# Side-chain replacements in a nanobody directed at the toxin RelE

The surface of the bacterial addiction module toxin RelE covered by this nanobody (VHH) consisted mainly of short strands and their adjoining loops, bearing a mixture of nonpolar and charged side chains. Binding was never measured, and every structure and outcome described here came from a structure prediction model.

Target sequence: MMYRVDSIEHFEREAKRLKKKFPSLKEEINRLIDSLEKDPFQGAAMRDGFYKIRLGIKSKGKGKRGGARVITCVKVVAETVFLVSIYDKSEQSDIADSELTRLLTELP

Starting nanobody sequence: QLQLVESGGGLVQAGGSLRLSCTASGSTYNSGWFRQGPGKEREFVAYISSSGRSPYYADSVKGRFTISRDNAKNTLYLQMNSLKSEDTAVYYCAAVERGSGYFNVWGKGTRVTVSS

Predicted structure:
């Protein structure tokens, strides 16, 4: 089974910033995208079809823990995973419930 | 409102089997199972299409678990074989209501404990 993986503009802005900070992140995101096509429900299930995925960042070094978090929304009927948000765990411990509510309005 | 009720959880020895059931109060579209282990976040286990023809499994359970449904009874099943201690969790039935695009209805869960 193969899901389409798409992204929203919010995710693209956040990813662009983090890719500048962490050079390895582009490849790590690409590998995640490939895996999501086959395993769309990765991570911790949240509300409204959102999932939170832990993503390692090699350029952060071994002494730095947490990596990044990627928030997805899985539209099961459409067989599509949307990349919705990405954040550096060291900058942000979790995503606020109010932010998830806001991000629902940005989904197609 | 659509309601989901799980049953069939219990204590089982490692290597054993259990069959979980989930009865819906009405018809559902895609349906599935999630689980939450002690100290862990809720994770996907399996789902099946509305027709019952297209199952999908998390890698951690593939080959050991089988999802199925009986639409005449509005019932979803999870046959769990070769159980391991890491399968210990509360198992939640989840469903897509007609008109929804994602898993929006959840049961209260049934506890599965796998002992050595």
């Amino acid at each position: 089974m193969m899901y389409r993986v798409d992204s929203i503009e919010h995710f693209e802005r956040e990813a662009k910033r983090l890719k500048k900070k962490f050079p390895s992140l582009k490849e790590e995101i690409n590998r995640l995208i490939d895996s999501l096509e086959k395993d769309p429900f990765q991570g911790a299930a949240m509300r409204d079809g959102f999932y939170k995925i832990r993503l390692g960042i090699k350029s952060k070094g071994k002494g730095k823990r947490g990596g990044a978090r990627v928030i997805t929304c899985v539209k099961v009927v459409a067989e599509t995973v949307f990349l919705v948000s990405i954040y550096d765990k060291s900058e942000q411990s979790d995503i606020a419930d109010s932010e998830l509510t806001r991000l629902l309005t940005e989904l197609p | 409102q659509l309601q989901l009720v799980e049953s069939g959880g219990g204590l089982v020895q490692a290597g054993g089997s259990l069959r979980l059931s989930c009865t819906a109060s009405g018809s559902t579209y895609n349906s599935g199972w999630f689980r939450q282990g002690p100290g862990k976040e809720r994770e996907f286990v399996a789902y099946i299409s509305s027709s019952g023809r297209s199952p999908y499994y998390a890698d951690s359970v593939k080959g050991r678990f089988t999802i199925s449904r009986d639409n005449a009874k509005n019932t979803l099943y999870l046959q769990m074989n070769s159980l391991k201690s890491e399968d210990t969790a509360v198992y939640y039935c989840a469903a897509v209501e007609r008109g929804s695009g994602y898993f929006n209805v959840w049961g209260k869960g049934t506890r599965v404990t796998v002992s050595s």

Residues were numbered sequentially along each chain, not by an antibody convention. At the outset, the nanobody lay across the target between Lys38 and Arg54, and also reached its Tyr3, Val76 and Val77. Each candidate carried one replacement in the parent, meaning the best nanobody design up to that point.

## 1. Tyr102Phe

Binder Tyr102 rested against target loop residues Asp48 and Gly49. Replacement with phenylalanine left the prediction essentially unchanged, and the parent was kept. The ring retained both contacts and also reached target Lys75, suggesting that the hydroxyl contributed little.

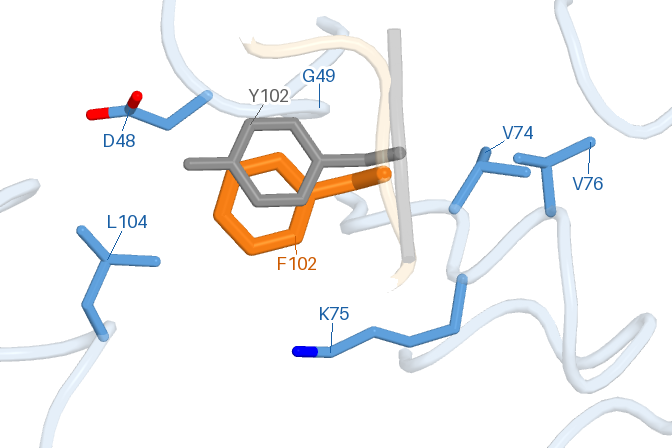
Tyr102Phe near target Asp48, Gly49 and Lys75, with the old side chain gray, the new one orange and target residues blue. Throughout, dashed lines are the polar contacts of just the one model drawn; only those that persist from model to model count as bonds in the text.

## 2. Phe103Ser

Serine replaced binder Phe103, which lay against target Phe41 and Val76. A large predicted loss followed. The model could not place this candidate reliably, so its contacts were unknown, but a small polar group probably could not cover that nonpolar patch.

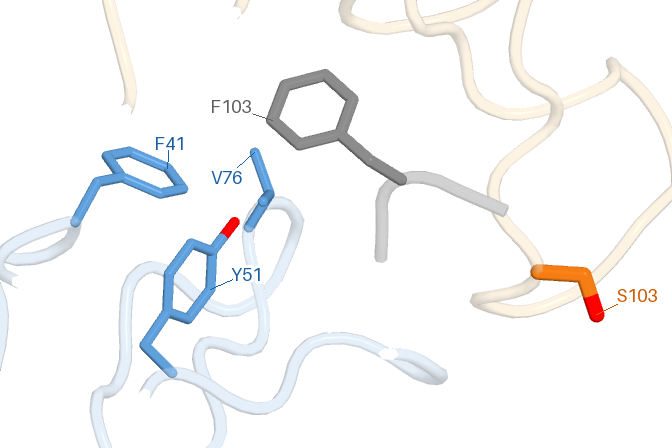
Phe103Ser, superimposed on the parent's pose, with target Phe41, Tyr51 and Val76.

## 3. Gly101Asp

Binder Gly101 formed main-chain hydrogen bonds with target Val76 and Val77. Aspartate brought a predicted gain, and this candidate became the parent. Asp101 kept the main-chain bond to Val76, lay against target Lys75 and Val77, and hydrogen-bonded through its side chain to the target backbone at Val76, Val77 and Ala78. Binder Val96 also met target Val76. The carboxylate plausibly anchored the loop by accepting bonds from its backbone amides.

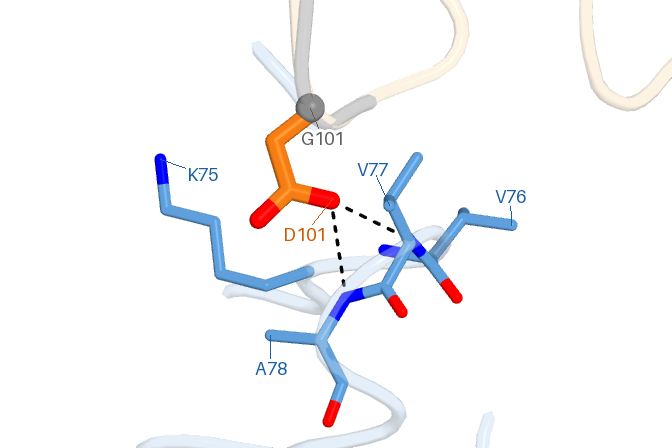
Gly101Asp beside target Lys75, Val76, Val77 and Ala78.

## 4. Asp101Phe

Binder Asp101, bonded to the target backbone from Val76 to Ala78, was exchanged for phenylalanine. The result was a predicted loss. Phe101 touched target Lys75 and Val77 and made main-chain bonds to Val76 and Val77, but its ring could not reproduce the carboxylate's bonds, a likely cause. Binder Val96 also loosened from target Val76, and binder Tyr102 lost a hydrogen bond to target Asp48.

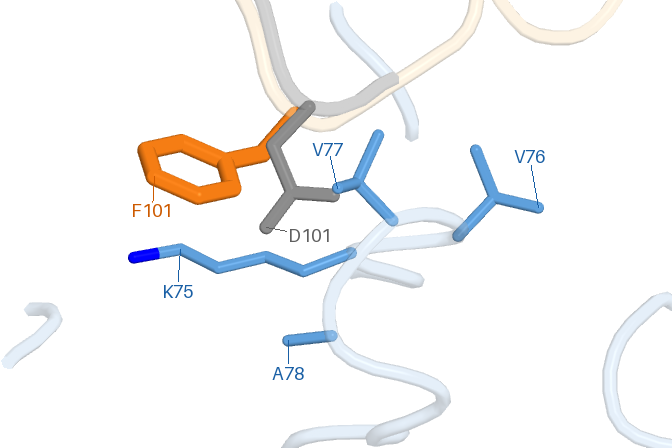
Asp101Phe with target residues Lys75 to Ala78.

## 5. Tyr102Arg

Arginine took the place of binder Tyr102, which touched target Asp48 and Gly49 and hydrogen-bonded to the former. There was neither a predicted gain nor a loss, so tyrosine stayed. Arg102 formed a salt bridge with Asp48, bonded to its backbone and reached target Cys73 and Leu104, while binder Phe103 gained a main-chain bond to Gly49. The cost of desolvating and ordering arginine may have offset these additions.

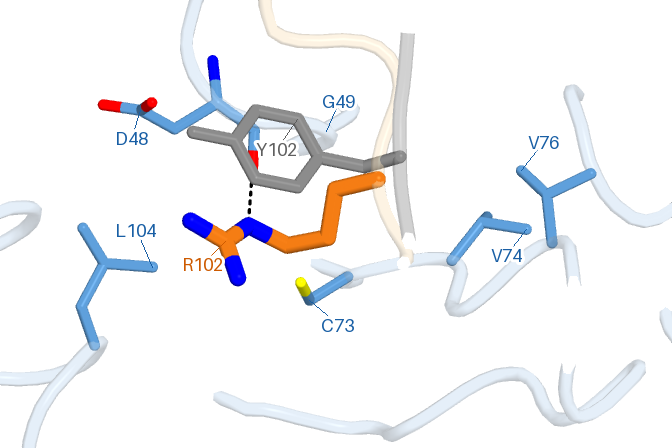
Tyr102Arg among target Asp48, Gly49, Cys73 and Leu104.

## 6. Tyr29Gln

Binder Tyr29 had no consistent contact with the target. Its replacement by glutamine gave a predicted gain and was carried forward. Gln29 only grazed target Val77, so the contacts did not explain the improvement.

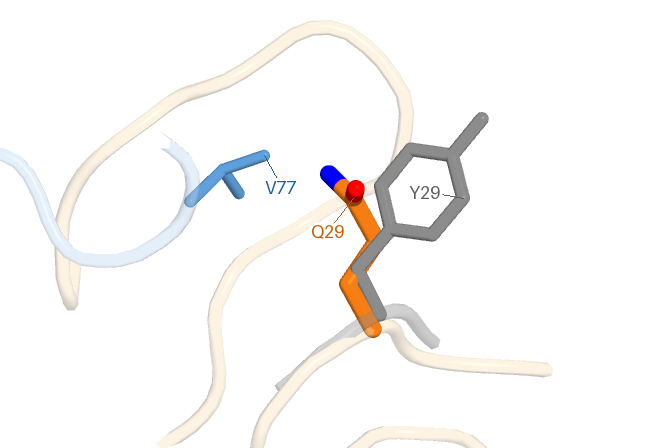
Tyr29Gln and target Val77.

## 7. Phe103Met

The ring of binder Phe103, set against target Phe41 and Val76, gave way to methionine. This candidate showed a predicted loss. Met103 merely brushed target Asp48, Gly49 and Val76, and the hydrogen bond from binder Tyr102 to Asp48 disappeared. A flexible nonpolar chain was apparently a poor substitute for the flat ring.

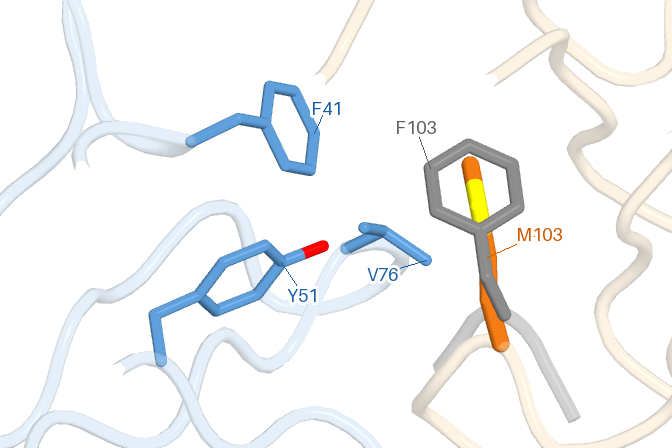
Phe103Met with target Phe41, Tyr51 and Val76.

## 8. Tyr102His

Histidine was introduced at binder Tyr102, which bonded to target Asp48 and adjoined Gly49. The prediction held level, and the parent was retained. His102 touched both residues without the hydrogen bond, again suggesting a tolerant position. Meanwhile, binder Asp101 traded its side-chain bonds to the target backbone for a salt bridge with target Lys75, so its carboxylate may have had more than one useful arrangement.

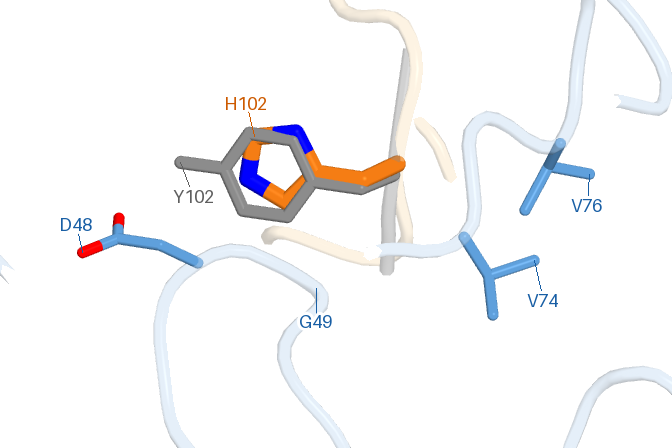
Tyr102His near target Asp48, Gly49, Val74 and Val76.

## 9. Asn30Ile

Binder Asn30, in contact with target Val76, was changed to isoleucine. A predicted gain made this candidate the new parent. Ile30 lay against both Val76 and Val77, and a branched hydrocarbon probably suited these target valines better than a polar amide. Elsewhere, binder Tyr56 gained contact with target Phe41, while binder Tyr102 lost its hydrogen bond to target Asp48.

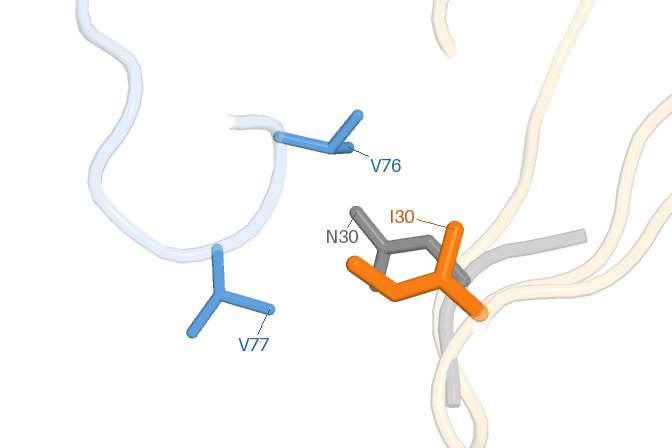
Asn30Ile beside target Val76 and Val77.

## 10. Tyr47Asp

Binder Tyr47 hydrogen-bonded to target Tyr3 and leaned on target Phe41 and Val76. With aspartate there, the predicted loss was large. Asp47 lacked the hydrogen bond and scarcely reached either nonpolar residue. Removing the ring and placing a charge beside that patch were both likely penalties.

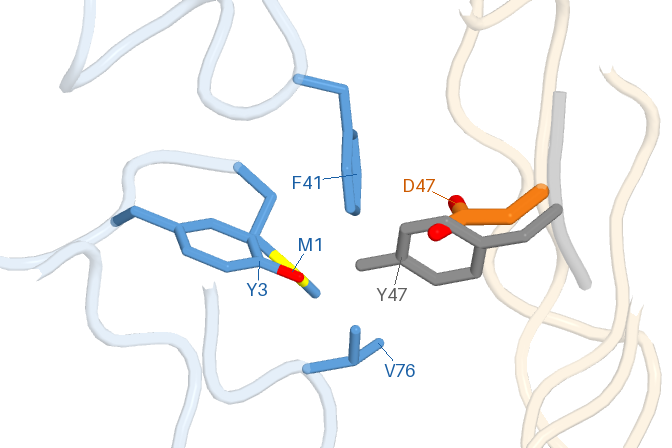
Tyr47Asp with target Met1, Tyr3, Phe41 and Val76.

## 11. Tyr47Leu

Leucine replaced the same binder tyrosine, which linked target Tyr3, Phe41 and Val76. It too produced a large predicted loss. The nanobody shifted on the target, leaving Leu47 against the target's terminal Pro108. Nonpolar character alone seemed insufficient to hold the original pose.

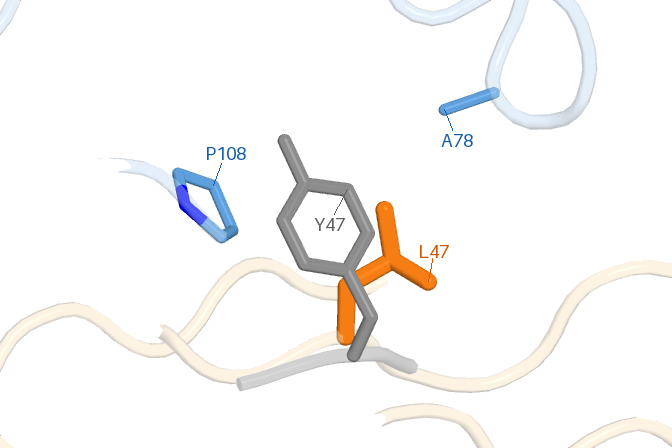
Tyr47Leu with target Ala78 and Pro108, the parent superimposed on the candidate's pose.

## 12. Asp101Leu

Binder Asp101, whose carboxylate engaged the target backbone from Val76 to Ala78, became leucine. The model returned a predicted loss. Leu101 kept contact with target Lys75 and Val77 and made main-chain bonds to Val76 and Val77. Because leucine resembles aspartate in shape, the result pointed to the missing carboxylate.

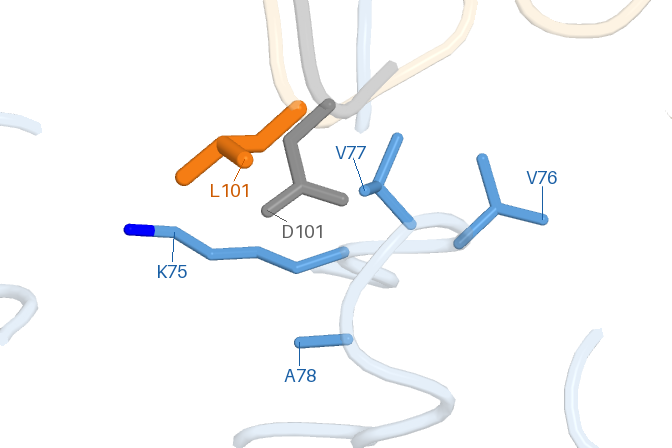
Asp101Leu alongside target Lys75 to Ala78.

## 13. Asp101Ile

Isoleucine was substituted for binder Asp101, which touched target Lys75 and bonded to the following loop. This caused a large predicted loss. Ile101 made the same contacts as leucine had, and binder Arg53 gained a salt bridge with target Glu79. The contacts did not explain the greater penalty, although branching next to the backbone may have strained the binder loop.

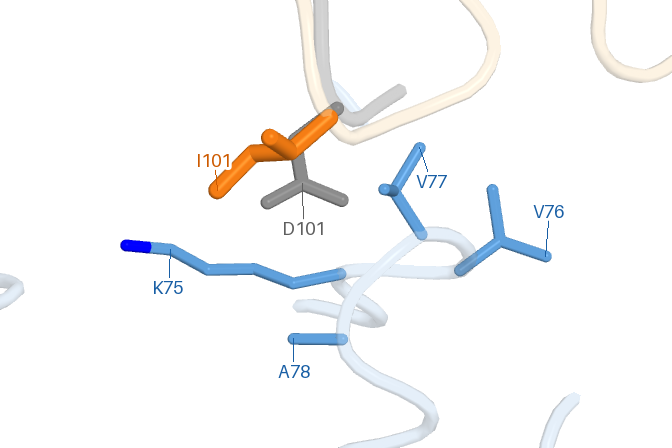
Asp101Ile with target Lys75, Val76, Val77 and Ala78.

## 14. Ser100Gly

Binder Ser100, in glancing contact with target Val77, was reduced to glycine. The predicted effect was neutral, and serine was kept. Gly100 remained just as peripheral, suggesting that the side chain mattered little. Binder Asp101 gained a salt bridge to target Lys75, while losing its packing against Val77 and its side-chain bonds to Val76 and Val77.

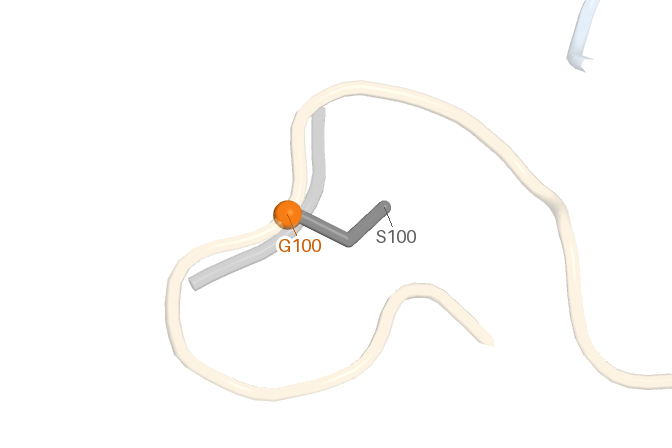
Ser100Gly, with no target residue near enough to be drawn.

## 15. Phe103Val

Valine replaced binder Phe103 at its contact with target Phe41 and Val76. The candidate suffered a large predicted loss. Val103 only skimmed target Asp48, Gly49 and Val76, and binder Ile30 lost contact with target Val77. Valine was probably too short to reach Phe41.

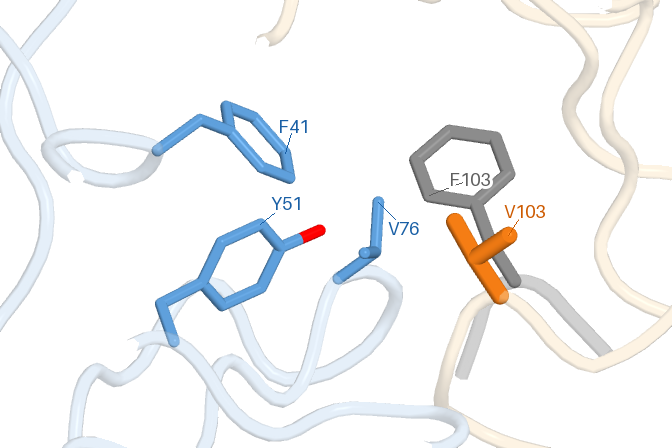
Phe103Val with target Phe41, Tyr51 and Val76.

## 16. Val96Trp

In this parent, binder Val96 made only light contact with target Val76 and Val77. Tryptophan led to a large predicted loss, and no reliable arrangement of the complex emerged. The bulky indole may have exceeded the available space.

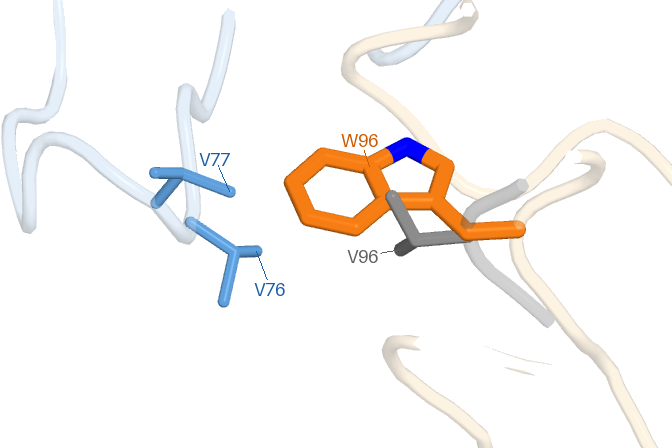
Val96Trp with target Val76 and Val77.

## 17. Val96Phe

Binder Val96, just within reach of target Val76 and Val77, was next replaced by phenylalanine. The predicted loss was again large. Phe96 did settle against Val76, but binder Ile30 lost its contact with Val77, suggesting that the added bulk disturbed the neighbouring fit.

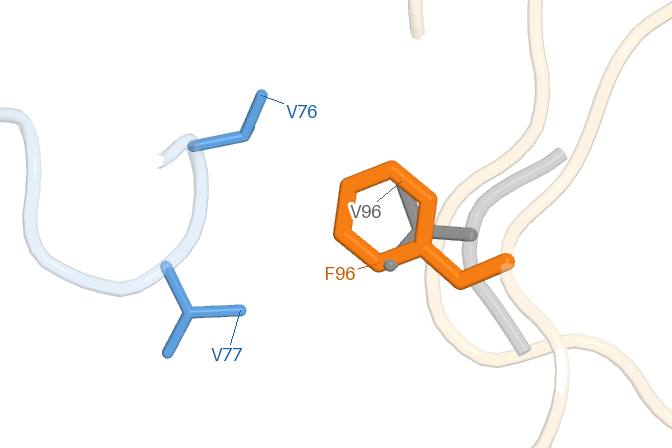
Val96Phe beside target Val76 and Val77.

## 18. Phe103Tyr

Tyrosine added a hydroxyl to binder Phe103, whose ring spanned target Phe41 and Val76. A large predicted loss resulted. Tyr103 retained the contact with Val76 but not with Phe41, perhaps because the nonpolar site offered the hydroxyl neither room nor a bonding partner.

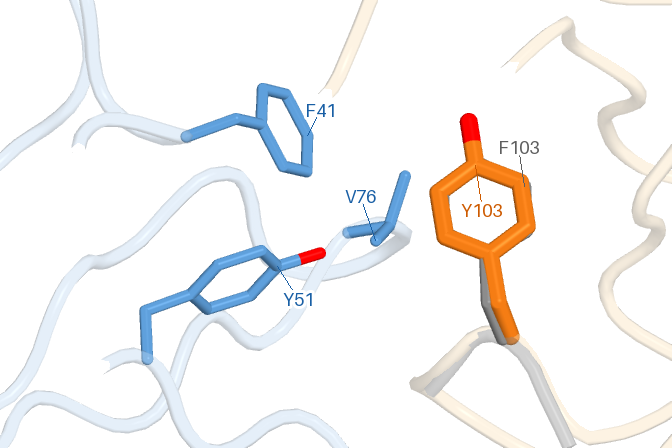
Phe103Tyr near target Phe41, Tyr51 and Val76.

## 19. Val96Lys

Lysine was placed at binder Val96, which lightly touched target Val76 and Val77. The outcome was a large predicted loss, and the nanobody's placement became uncertain. A long, charged side chain was presumably hard to accommodate beside the two valines.

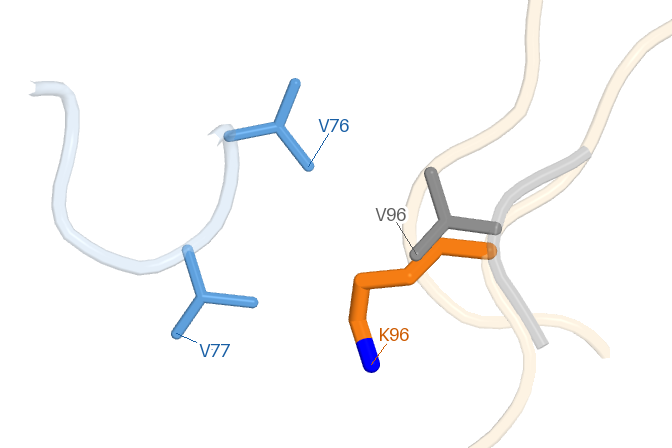
Val96Lys with target Val76 and Val77.

## The resulting design and the target's preferences

The best design combined Tyr29Gln, Asn30Ile and Gly101Asp. It showed a large predicted gain over the starting nanobody, with an interface modelled at moderate confidence.

Final nanobody sequence: QLQLVESGGGLVQAGGSLRLSCTASGSTQISGWFRQGPGKEREFVAYISSSGRSPYYADSVKGRFTISRDNAKNTLYLQMNSLKSEDTAVYYCAAVERGSDYFNVWGKGTRVTVSS

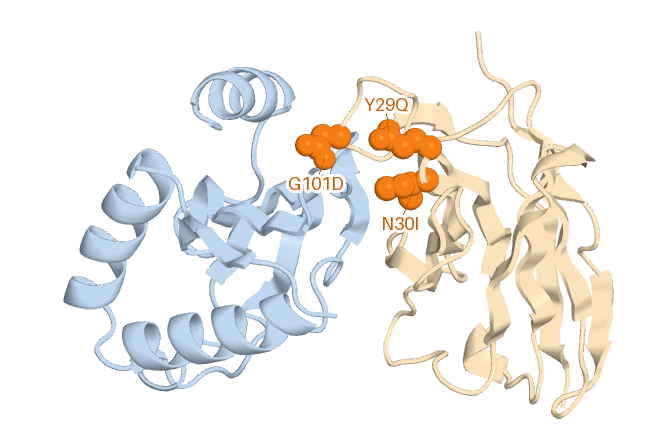
The final complex, with the target pale blue, the binder pale orange and the side chains that differ from the start as orange spheres.

Several contacts persisted without being tested by replacement. Binder Phe34 lay against target Ala45 and Tyr51, binder Arg42 made a main-chain bond to target Ala45, and binder Phe44 and Tyr56 covered the target loop around Phe41.

Above all, the predictions favored close nonpolar coverage of target Phe41, Val76 and Val77. Binder position 103 did best with phenylalanine, since smaller, flexible and hydroxyl-bearing alternatives all lost ground. Position 47 favored tyrosine, which also bonded to target Tyr3, although the contributions of its ring and hydroxyl were not separated. Isoleucine was preferred to asparagine at position 30, and compact valine to aromatic residues or lysine at position 96, where light contact did not imply room to grow.

At the target loop from Val76 to Ala78, the predictions favored aspartate at binder position 101, able to engage either the backbone or nearby target Lys75. Glutamine was favored at binder position 29 for no evident structural reason, while positions 100 and 102 tolerated the replacements tried without benefit. On this computed evidence, the changes to avoid were replacing the rings at binder positions 47 and 103, enlarging position 96, and putting a nonpolar side chain in place of Asp101.